Minibinder design against a Comamonas SUKH-3 domain-containing protein

A phenylalanine on a target loop is the landmark of this site, with side chains from across the starting binder gathered around its ring. Nearby lie a tryptophan and several acidic residues. The target is a SUKH-3 domain-containing protein from Comamonas, possibly just one domain of it, and the binder is a 63-residue helical miniprotein.

Target sequence: MLNFESPVVLELLIAQGWTPERETAIPAIVRSSLDTQPRLASHPAVAALQNLAGLHIGQVGSGRECATSDIEFDWLEDHFTGEDPDDTLIAWEQRLNTRLIPLAEVHHAHSQLLMAHDGRCFSWSFVGISFEGENIQQALEHLLLGIRSRPMLEPGQSATTLYGLKYKAGDPEIYRY

Starting binder: MSLKQLAYRLVYKIFLNSPDPEKAVKELIEEISKVRVGNEERKRKYIDDVKEAYKEVKEEFEQ

Predicted structure:
């Protein structure tokens, strides 16, 4: 059961027929994988996807700080089966000490929204990873309103570029983890 | 999920939604090429993943 208090998130979800009690079936291939992986089965992304999978909200347009995004929630089954692992994503899971589970495709599928065990949400694409919010409500609100995600540095990294903007270690925009 | 899987899903959506997928994928590659990033090798690899995804998805749609 998920609850949203953000007006923009709630309004768009309800327009798609969403309710707090919404619960969709776990796809058979995902269920089989979860049965053999207790750590993954207890991940909060599973409950989030049972509530949200199949919904497509928002649209790309002008936002407050950057473009708004559409968000399409889906079971990205290859992630659950462990096929085609990504060394870069695995390294971030180690740095953050969590499994990062995709919840959605974002911005016409140019990136993915990932969830950590503690509910933190991140965007992931060819430009790297960035922090979207402390929980799914904040992350969805920021994506739908066009509020910038926060850049992240690898250990020892002194600077990074996120969507054409340059950031240095110590900048207040940088998410510290 | 890998950047390769992300590229595949992106190209697949292009084939579903574009009247000219070949042109749309070429334009996508040009747009990605223009993005300034901190890791140019990662960007180059992703562009290769998009090209590979195009071949794979095109074959699937031509069946």
């Amino acid at each position: 059961m998920l609850n949203f208090e953000s007006p923009v998130v709630l309004e768009l979800l309800i327009a798609q027929g969403w309710t707090p009690e919404r619960e969709t079936a776990i796809p058979a291939i995902v269920r089989s994988s979860l049965d053999t992986q207790p750590r993954l089965a207890s991940h909060p992304a599973v409950a989030a996807l049972q509530n949200l999978a199949g919904l497509h909200i928002g649209q790309v347009g002008s936002g407050r700080e950057c473009a708004t995004s559409d968000i399409e929630f889906d079971w990205l089954e290859d992630h659950f089966t462990g096929e085609d692992p990504d060394d870069t994503l695995i390294a971030w899971e180690q740095r953050l000490n969590t499994r990062l589970i995709p919840l959605a495709e974002v911005h016409h599928a140019h990136s993915q929204l990932l969830m950590a065990h503690d509910g933190r949400c991140f965007s992931w694409s060819f430009v790297g990873i960035s922090f979207e919010g402390e929980n799914i409500q904040q992350a969805l609100e920021h994506l739908l309103l066009g509020i910038r995600s926060r850049p992240m540095l690898e250990p020892g990294q002194s600077a990074t570029t996120l969507y054409g903007l340059k950031y240095k270690a110590g900048d207040p925009e940088i998410y510290r983890y | 999920m890998s950047l390769k899987q992300l590229a595949y899903r992106l190209v697949y959506k292009i084939f579903l939604n574009s009247p000219d997928p070949e042109k749309a994928v070429k334009e996508l590659i040009e747009e990605i090429s223009k993005v300034r990033v901190g890791n140019e090798e990662r960007k180059r690899k992703y562009i290769d993943d998009v090209k590979e995804a195009y071949k794979e998805v095109k074959e699937e749609f031509e069946q």

All structures and binding outcomes here come from computation, not measurement. Each mutant is made from, and compared with, the baseline, meaning the best design so far. Changes are always on the binder.

Mutant 1. Predicted binding strength for R9→W is far lower than for the baseline. R9, on the binder's first helix, forms salt bridges with target D74 and E105 and rests against L76. The mutant cannot be placed reliably on the target. A bulky neutral ring probably makes a poor substitute for a flexible positive side chain between these carboxylates, and R9 stays.

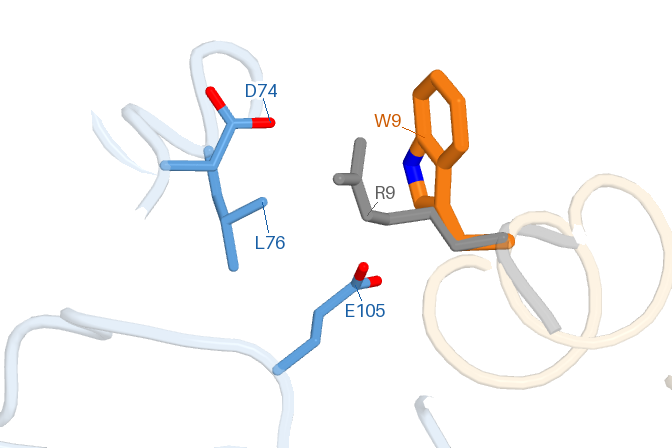
R9→W laid onto the baseline pose near target D74, L76 and E105, with the old side chain gray, the new one orange and target residues blue. In every panel, a dashed line is a polar contact in that particular model; the text follows the consensus of the predictions, so the two can differ.

Mutant 2. The computed binding call for L10→F is a loss. L10, also on helix 1, lies against target A109 and H110. Phenylalanine keeps H110 but trades A109 for H108, and binder L3 loses contact with target S125. The rigid ring may fit this shallow-looking patch less well than an aliphatic side chain does, so the baseline keeps leucine.

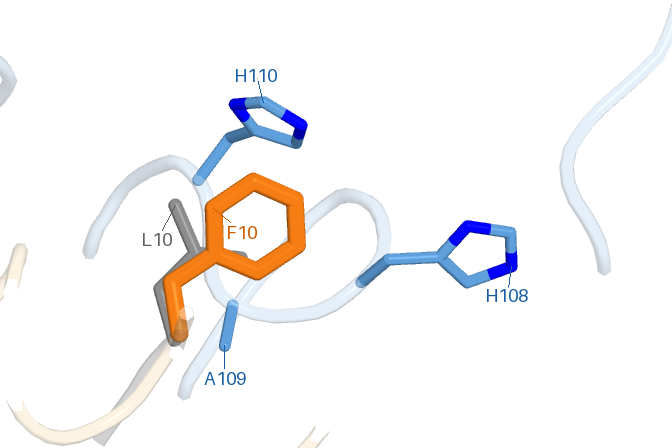
L10→F beside target H108, A109 and H110.

Mutant 3. With V35→G, predicted affinity falls far below the baseline. V35 sits in the loop after helix 2 and helps enclose target F126, the landmark ring. With glycine, no dependable complex emerges. Removing the side chain likely opens the nonpolar pocket and loosens the loop that forms it. The change is dropped.

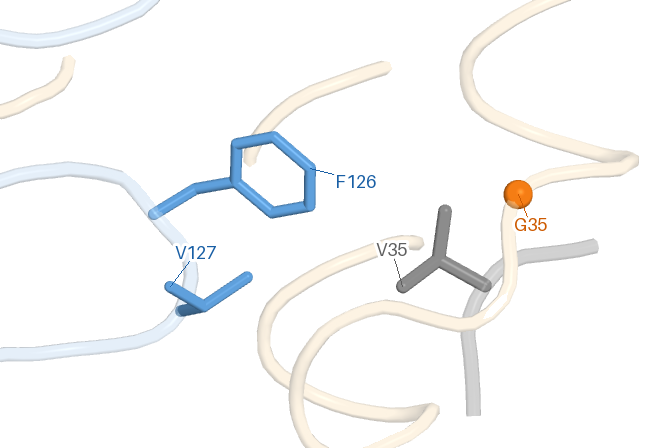
V35→G near target F126 and V127.

Mutant 4. It would seem that Y46→W leaves predicted affinity about where it was. Both aromatic side chains reach from helix 3 to target F126. Elsewhere, binder M1, Q5 and L6 gain packing on target H79, L76 and E105 respectively, while M1 leaves L76 and the backbone hydrogen bonds from M1 to target H79 and from L3 to target D86 disappear. The larger ring appears to be tolerated without net benefit, and Y46 remains.

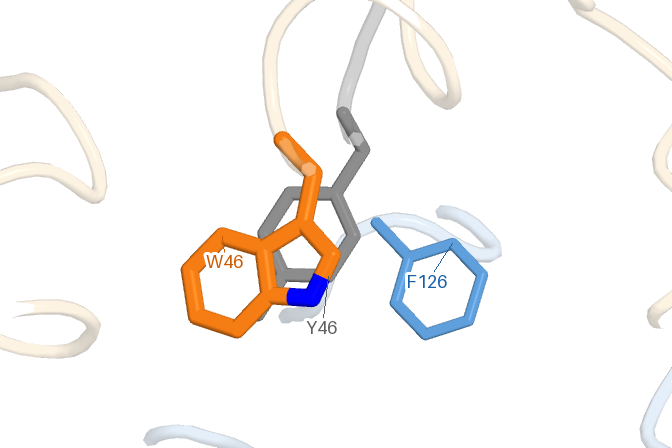
Y46→W next to target F126.

Mutant 5. Modelled binding strength for S2→G seems level with the baseline. S2, at the start of helix 1, hydrogen-bonds to target D84 and lies against D84 and D86. Glycine only grazes the target, while binder M1 picks up packing on target D78 and H79. Either the serine's hydrogen bond is worth little or M1 makes up for it. The baseline is unchanged.

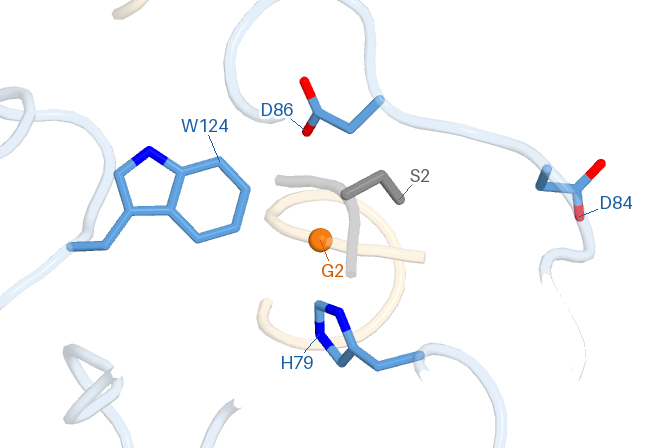
S2→G among target H79, D84, D86 and W124.

Mutant 6. The predicted binding call for L6→K is essentially no change. L6, on helix 1, presses against target W124. Lysine instead runs along target H110 and S111 and hydrogen-bonds to the backbone of A109 and H110, while binder L3 loses target S125. This looks like an even exchange of nonpolar contact for polar contact, and it is not carried forward.

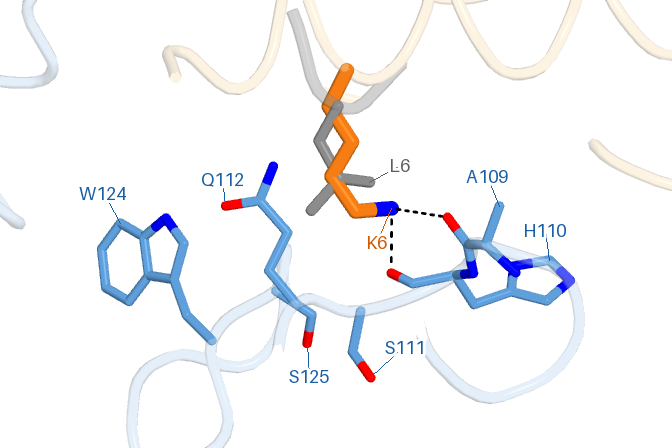
L6→K with target A109, H110, S111 and W124.

Mutant 7. For V37→K + R42→K, computed affinity drops sharply relative to the baseline. In the baseline, loop residue V37 and helix 3 residue R42 both touch target F126, and R42 also hydrogen-bonds to T88 and to the backbone of S125 and F126. The mutant has no trustworthy docked arrangement. A charge beside the ring and the loss of arginine's multiple hydrogen-bond donors are both plausible causes, but the pair cannot separate them. Neither is kept.

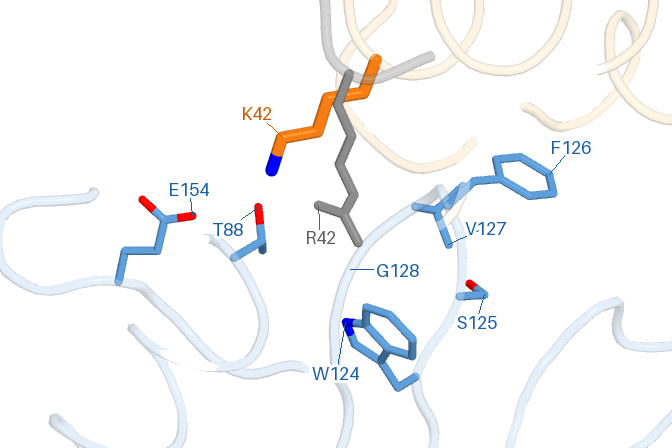
R42→K near target T88, S125 and F126.

Mutant 8. It would seem that S2→K + R42→K leaves predicted affinity lower. K2 lies along target D84, P85 and D86, but lacks the serine's hydrogen bond and forms no salt bridge. K42 only brushes target T88, F126 and G128, with the arginine's hydrogen bonds gone. Since position 2 tolerates glycine, suspicion falls on R42→K, although lysine at position 2 could carry its own cost. Both changes are set aside.

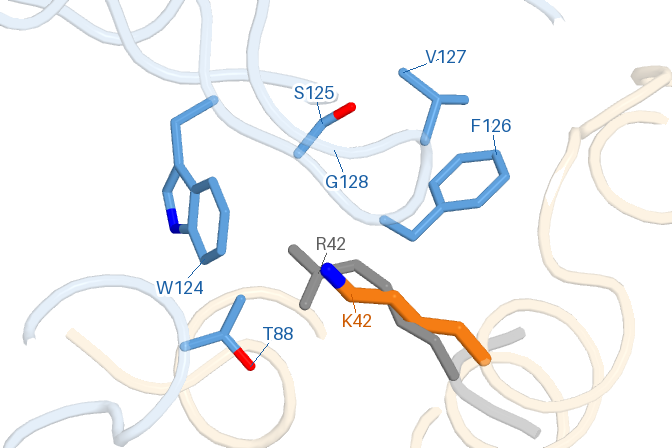
R42→K with target T88, S125, F126 and G128.

Mutant 9. Predicted binding strength for V35→L is about the same as for the baseline. Leucine maintains the loop's contact with target F126 and extends to Y163, while binder L3 loses target S125. Read alongside V35→G, this suggests that the position needs a nonpolar side chain but gains little from extra length. Valine stays.

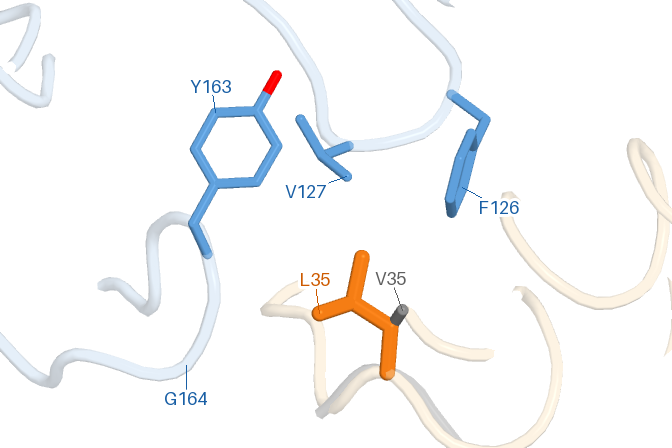
V35→L near target F126 and Y163.

Mutant 10. The modelled binding call for Q5→L is no real change. Q5, on helix 1, both touches and hydrogen-bonds to target D78. Leucine preserves the contact without the bond. That bond probably adds little, as is common where water competes for the same groups. The baseline retains Q5.

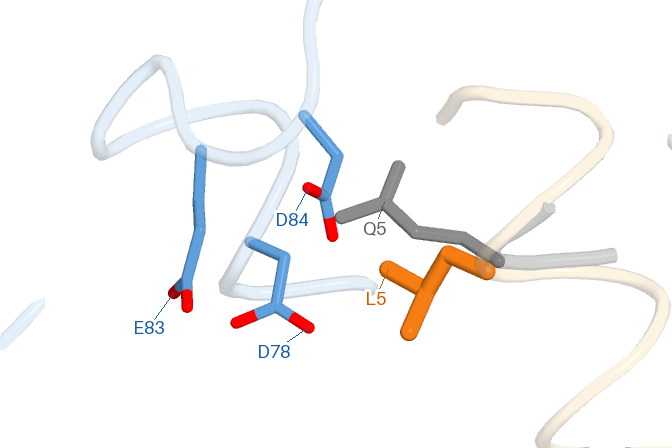
Q5→L beside target D78, E83 and D84.

Mutant 11. With L10→A + Y46→I, predicted affinity is greatly decreased relative to the baseline. L10 normally covers target A109 and H110, and Y46 meets F126. With both side chains made smaller, the binder finds no convincing position on the target. Thinner packing on two separate patches is a likely explanation, though the share of each is unknown. The pair is discarded.

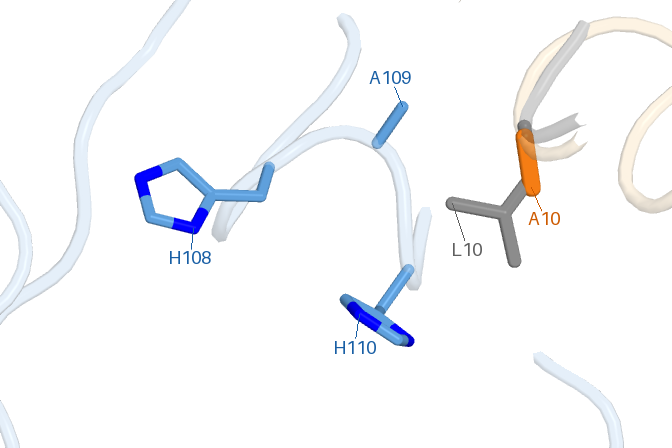
L10→A laid onto the baseline pose near target H108, A109 and H110.

Mutant 12. It would seem that L6→P + K43→G leaves computed affinity much lower. The changes remove the side chains that touch target W124 from helix 1 and F126 from helix 3, and the modelled complex becomes unreliable. Proline breaks a helix's backbone hydrogen bonding and glycine favors unwinding, so damage to the binder's fold may matter as much as lost contacts. Neither change is adopted.

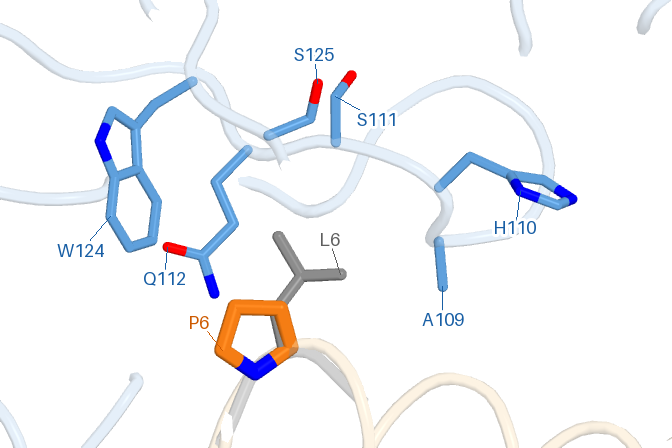
L6→P laid onto the baseline pose near target A109, H110, S111 and W124.

Mutant 13. Predicted binding strength for L3→F + I32→W is far below the baseline. L3, on helix 1, lies against target W124, S125 and F126, with a backbone hydrogen bond to D86. I32 meets F126 from helix 2. No credible binding mode is found for the mutant. The added rings may overfill the space around F126, though either alone could be responsible, and the original residues stay.

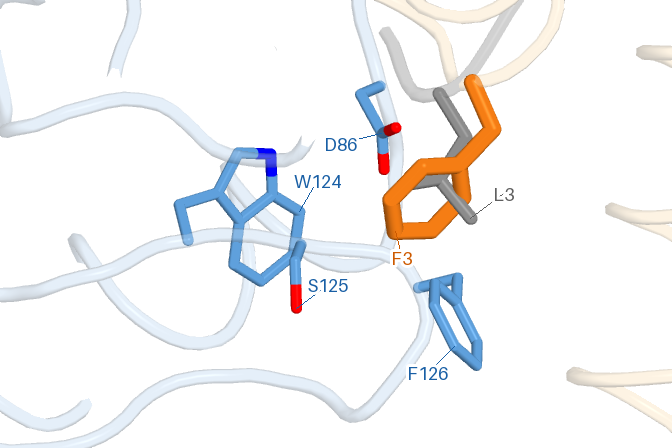
L3→F with target D86, W124, S125 and F126.

Mutant 14. The computed binding call for K13→A + K43→M is a large loss. K13, on helix 1, forms salt bridges with target E72 and E105 and touches A109, while K43 leans on F126 from helix 3. The mutant's placement is too uncertain to read contacts from. Methionine could plausibly mimic the nonpolar stem of K43, which makes the missing K13 charge the likelier cause, but this is not tested alone. Both lysines are retained.

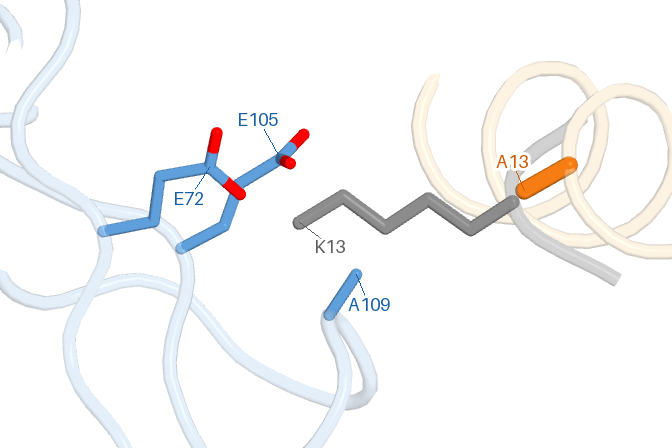
K13→A near target E72, E105 and A109.

Mutant 15. With G38→N, predicted affinity is increased relative to the baseline. G38, in the loop before helix 3, makes only glancing contact with target T161. Asparagine rests on target T160 and hydrogen-bonds both to it and to the backbone of T161. A short amide seems well suited to this polar stretch of strand, adding contacts where glycine offers almost none. This mutant becomes the baseline.

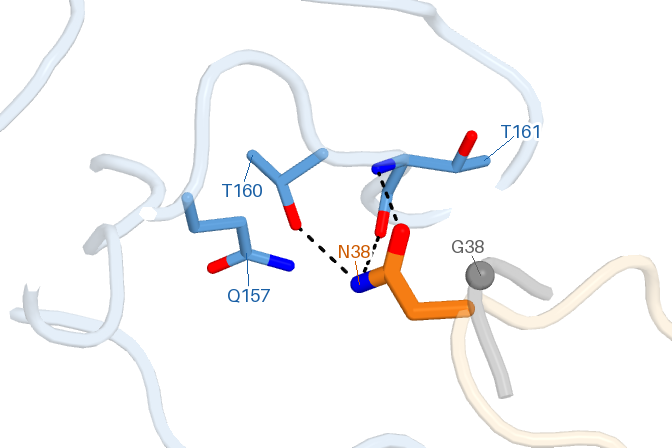
G38→N beside target Q157, T160 and T161.

Mutant 16. It would seem that L10→I + R36→E leaves predicted affinity higher. Isoleucine touches target A109 and H110 just as leucine does. In the binder's loop, R36 sits close to the like charge of target K166, whereas E36 removes that pairing and settles against T161, with no salt bridge seen. Relief of repulsion is an appealing explanation, but a better fit of isoleucine cannot be excluded. Both changes join N38 in the baseline.

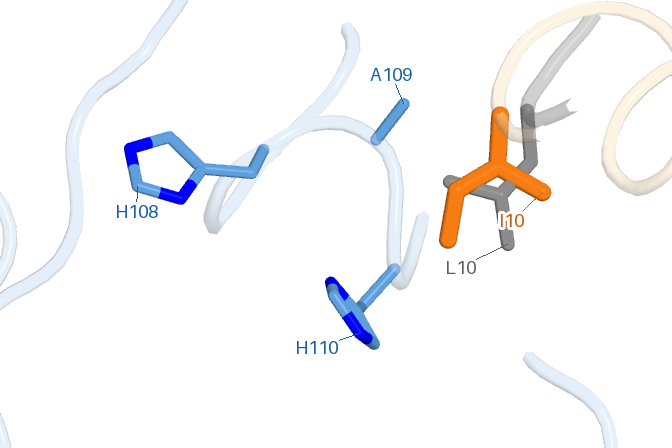
L10→I with target H108, A109 and H110.

Mutant 17. Modelled binding strength for L28→I is lower than for the baseline. L28, on helix 2, only skims target H110, and isoleucine has no consistent contact with the target. So small a difference hardly explains the result. Branching near the backbone might disturb the helix or the binder's core, and L28 is kept.

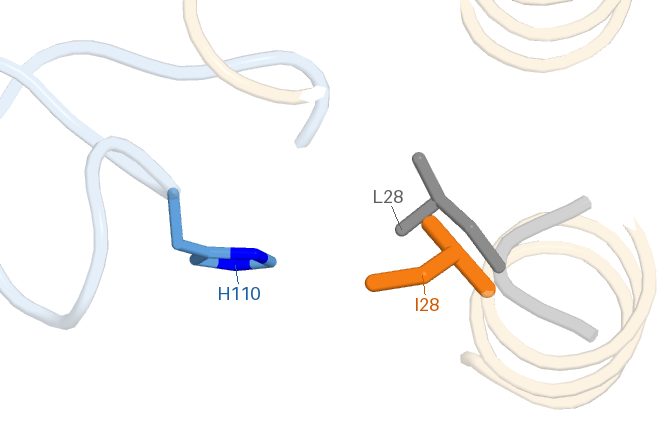
L28→I near target H110.

Mutant 18. The predicted binding call for S2→N is a gain. In this baseline, S2 simply rests on target D84. Asparagine hydrogen-bonds to target H79 and Q112, touches L89 and adds a backbone hydrogen bond to Q112. Binder M1 shifts from target L76 and H79 to D78 and D84, pairing backbone to backbone with D84, while L3 loses target F126. The amide appears to reach partners that serine cannot, reseating the binder's N-terminus. N2 enters the baseline.

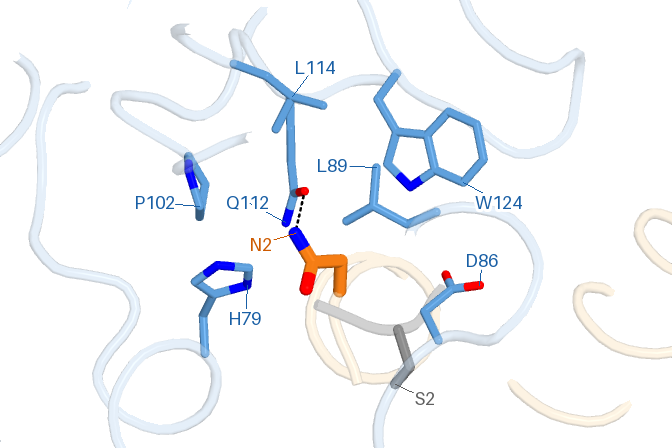
S2→N among target H79, L89 and Q112.

Mutant 19. With N2→W, computed affinity falls far below the baseline. Tryptophan spreads over target D78, H79, P85, D86 and L89 and hydrogen-bonds to the backbone of D78, but the asparagine's bonds to H79 and Q112 are gone. Binder Q5 gains the packing on target D78 that M1 loses. Binder R42 gains a salt bridge with target D86 but gives up its hydrogen bond to the F126 backbone. The broader contact apparently cannot replace well-placed hydrogen bonds, and N2 stays.

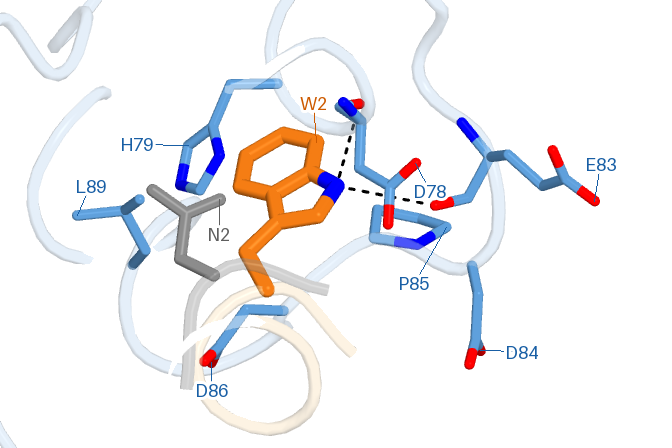
N2→W with target D78, H79, P85, D86 and L89.

The best design overall is mutant 18, which carries S2→N + L10→I + R36→E + G38→N. It is predicted to bind far better than the starting design, and its interface is modelled with confidence.

Final binder: MNLKQLAYRIVYKIFLNSPDPEKAVKELIEEISKVEVNNEERKRKYIDDVKEAYKEVKEEFEQ

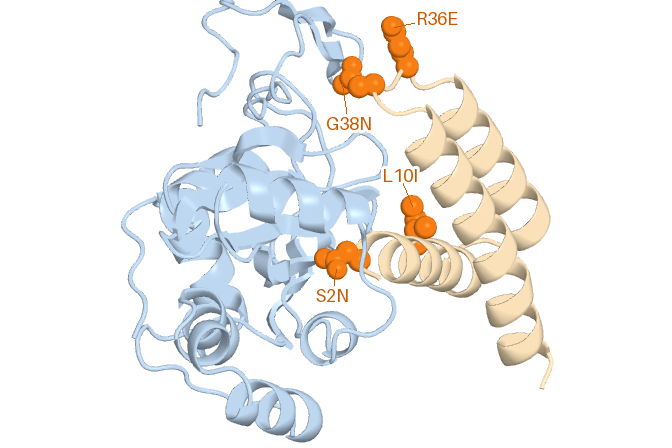
The whole final complex, with the target pale blue, the binder pale orange and the side chains that differ from the start shown as orange spheres.

The predictions favor a binder that encloses target F126 with I32, V35, V37, the stem of K43 and Y46, with L3 alongside on target W124 and S125. Position 35 accepts valine or leucine, and position 46 tyrosine or tryptophan. Arginine appears preferable at 42, where it hydrogen-bonds to the F126 backbone, although lysine is only tried in pairs. On helix 1, the models favor positive side chains at 9 and probably 13, facing target E72 and E105, and a medium aliphatic side chain at 10, over A109 and H110. Positions 5 and 6 allow some exchange between polar and nonpolar residues.

At the edges, the predictions favor asparagine at 2, for target H79 and Q112, and at 38, for T160 and T161. Glutamate at 36, together with isoleucine at 10, is preferred to an arginine near target K166. They argue against large rings at 2, 9 and 10, glycine at 35 and isoleucine at 28. On the weaker evidence of paired changes, they also discourage extra bulk at 3 and 32, smaller side chains at 10 and 46, charge at 37, and proline or glycine in the middle of the contacting helices.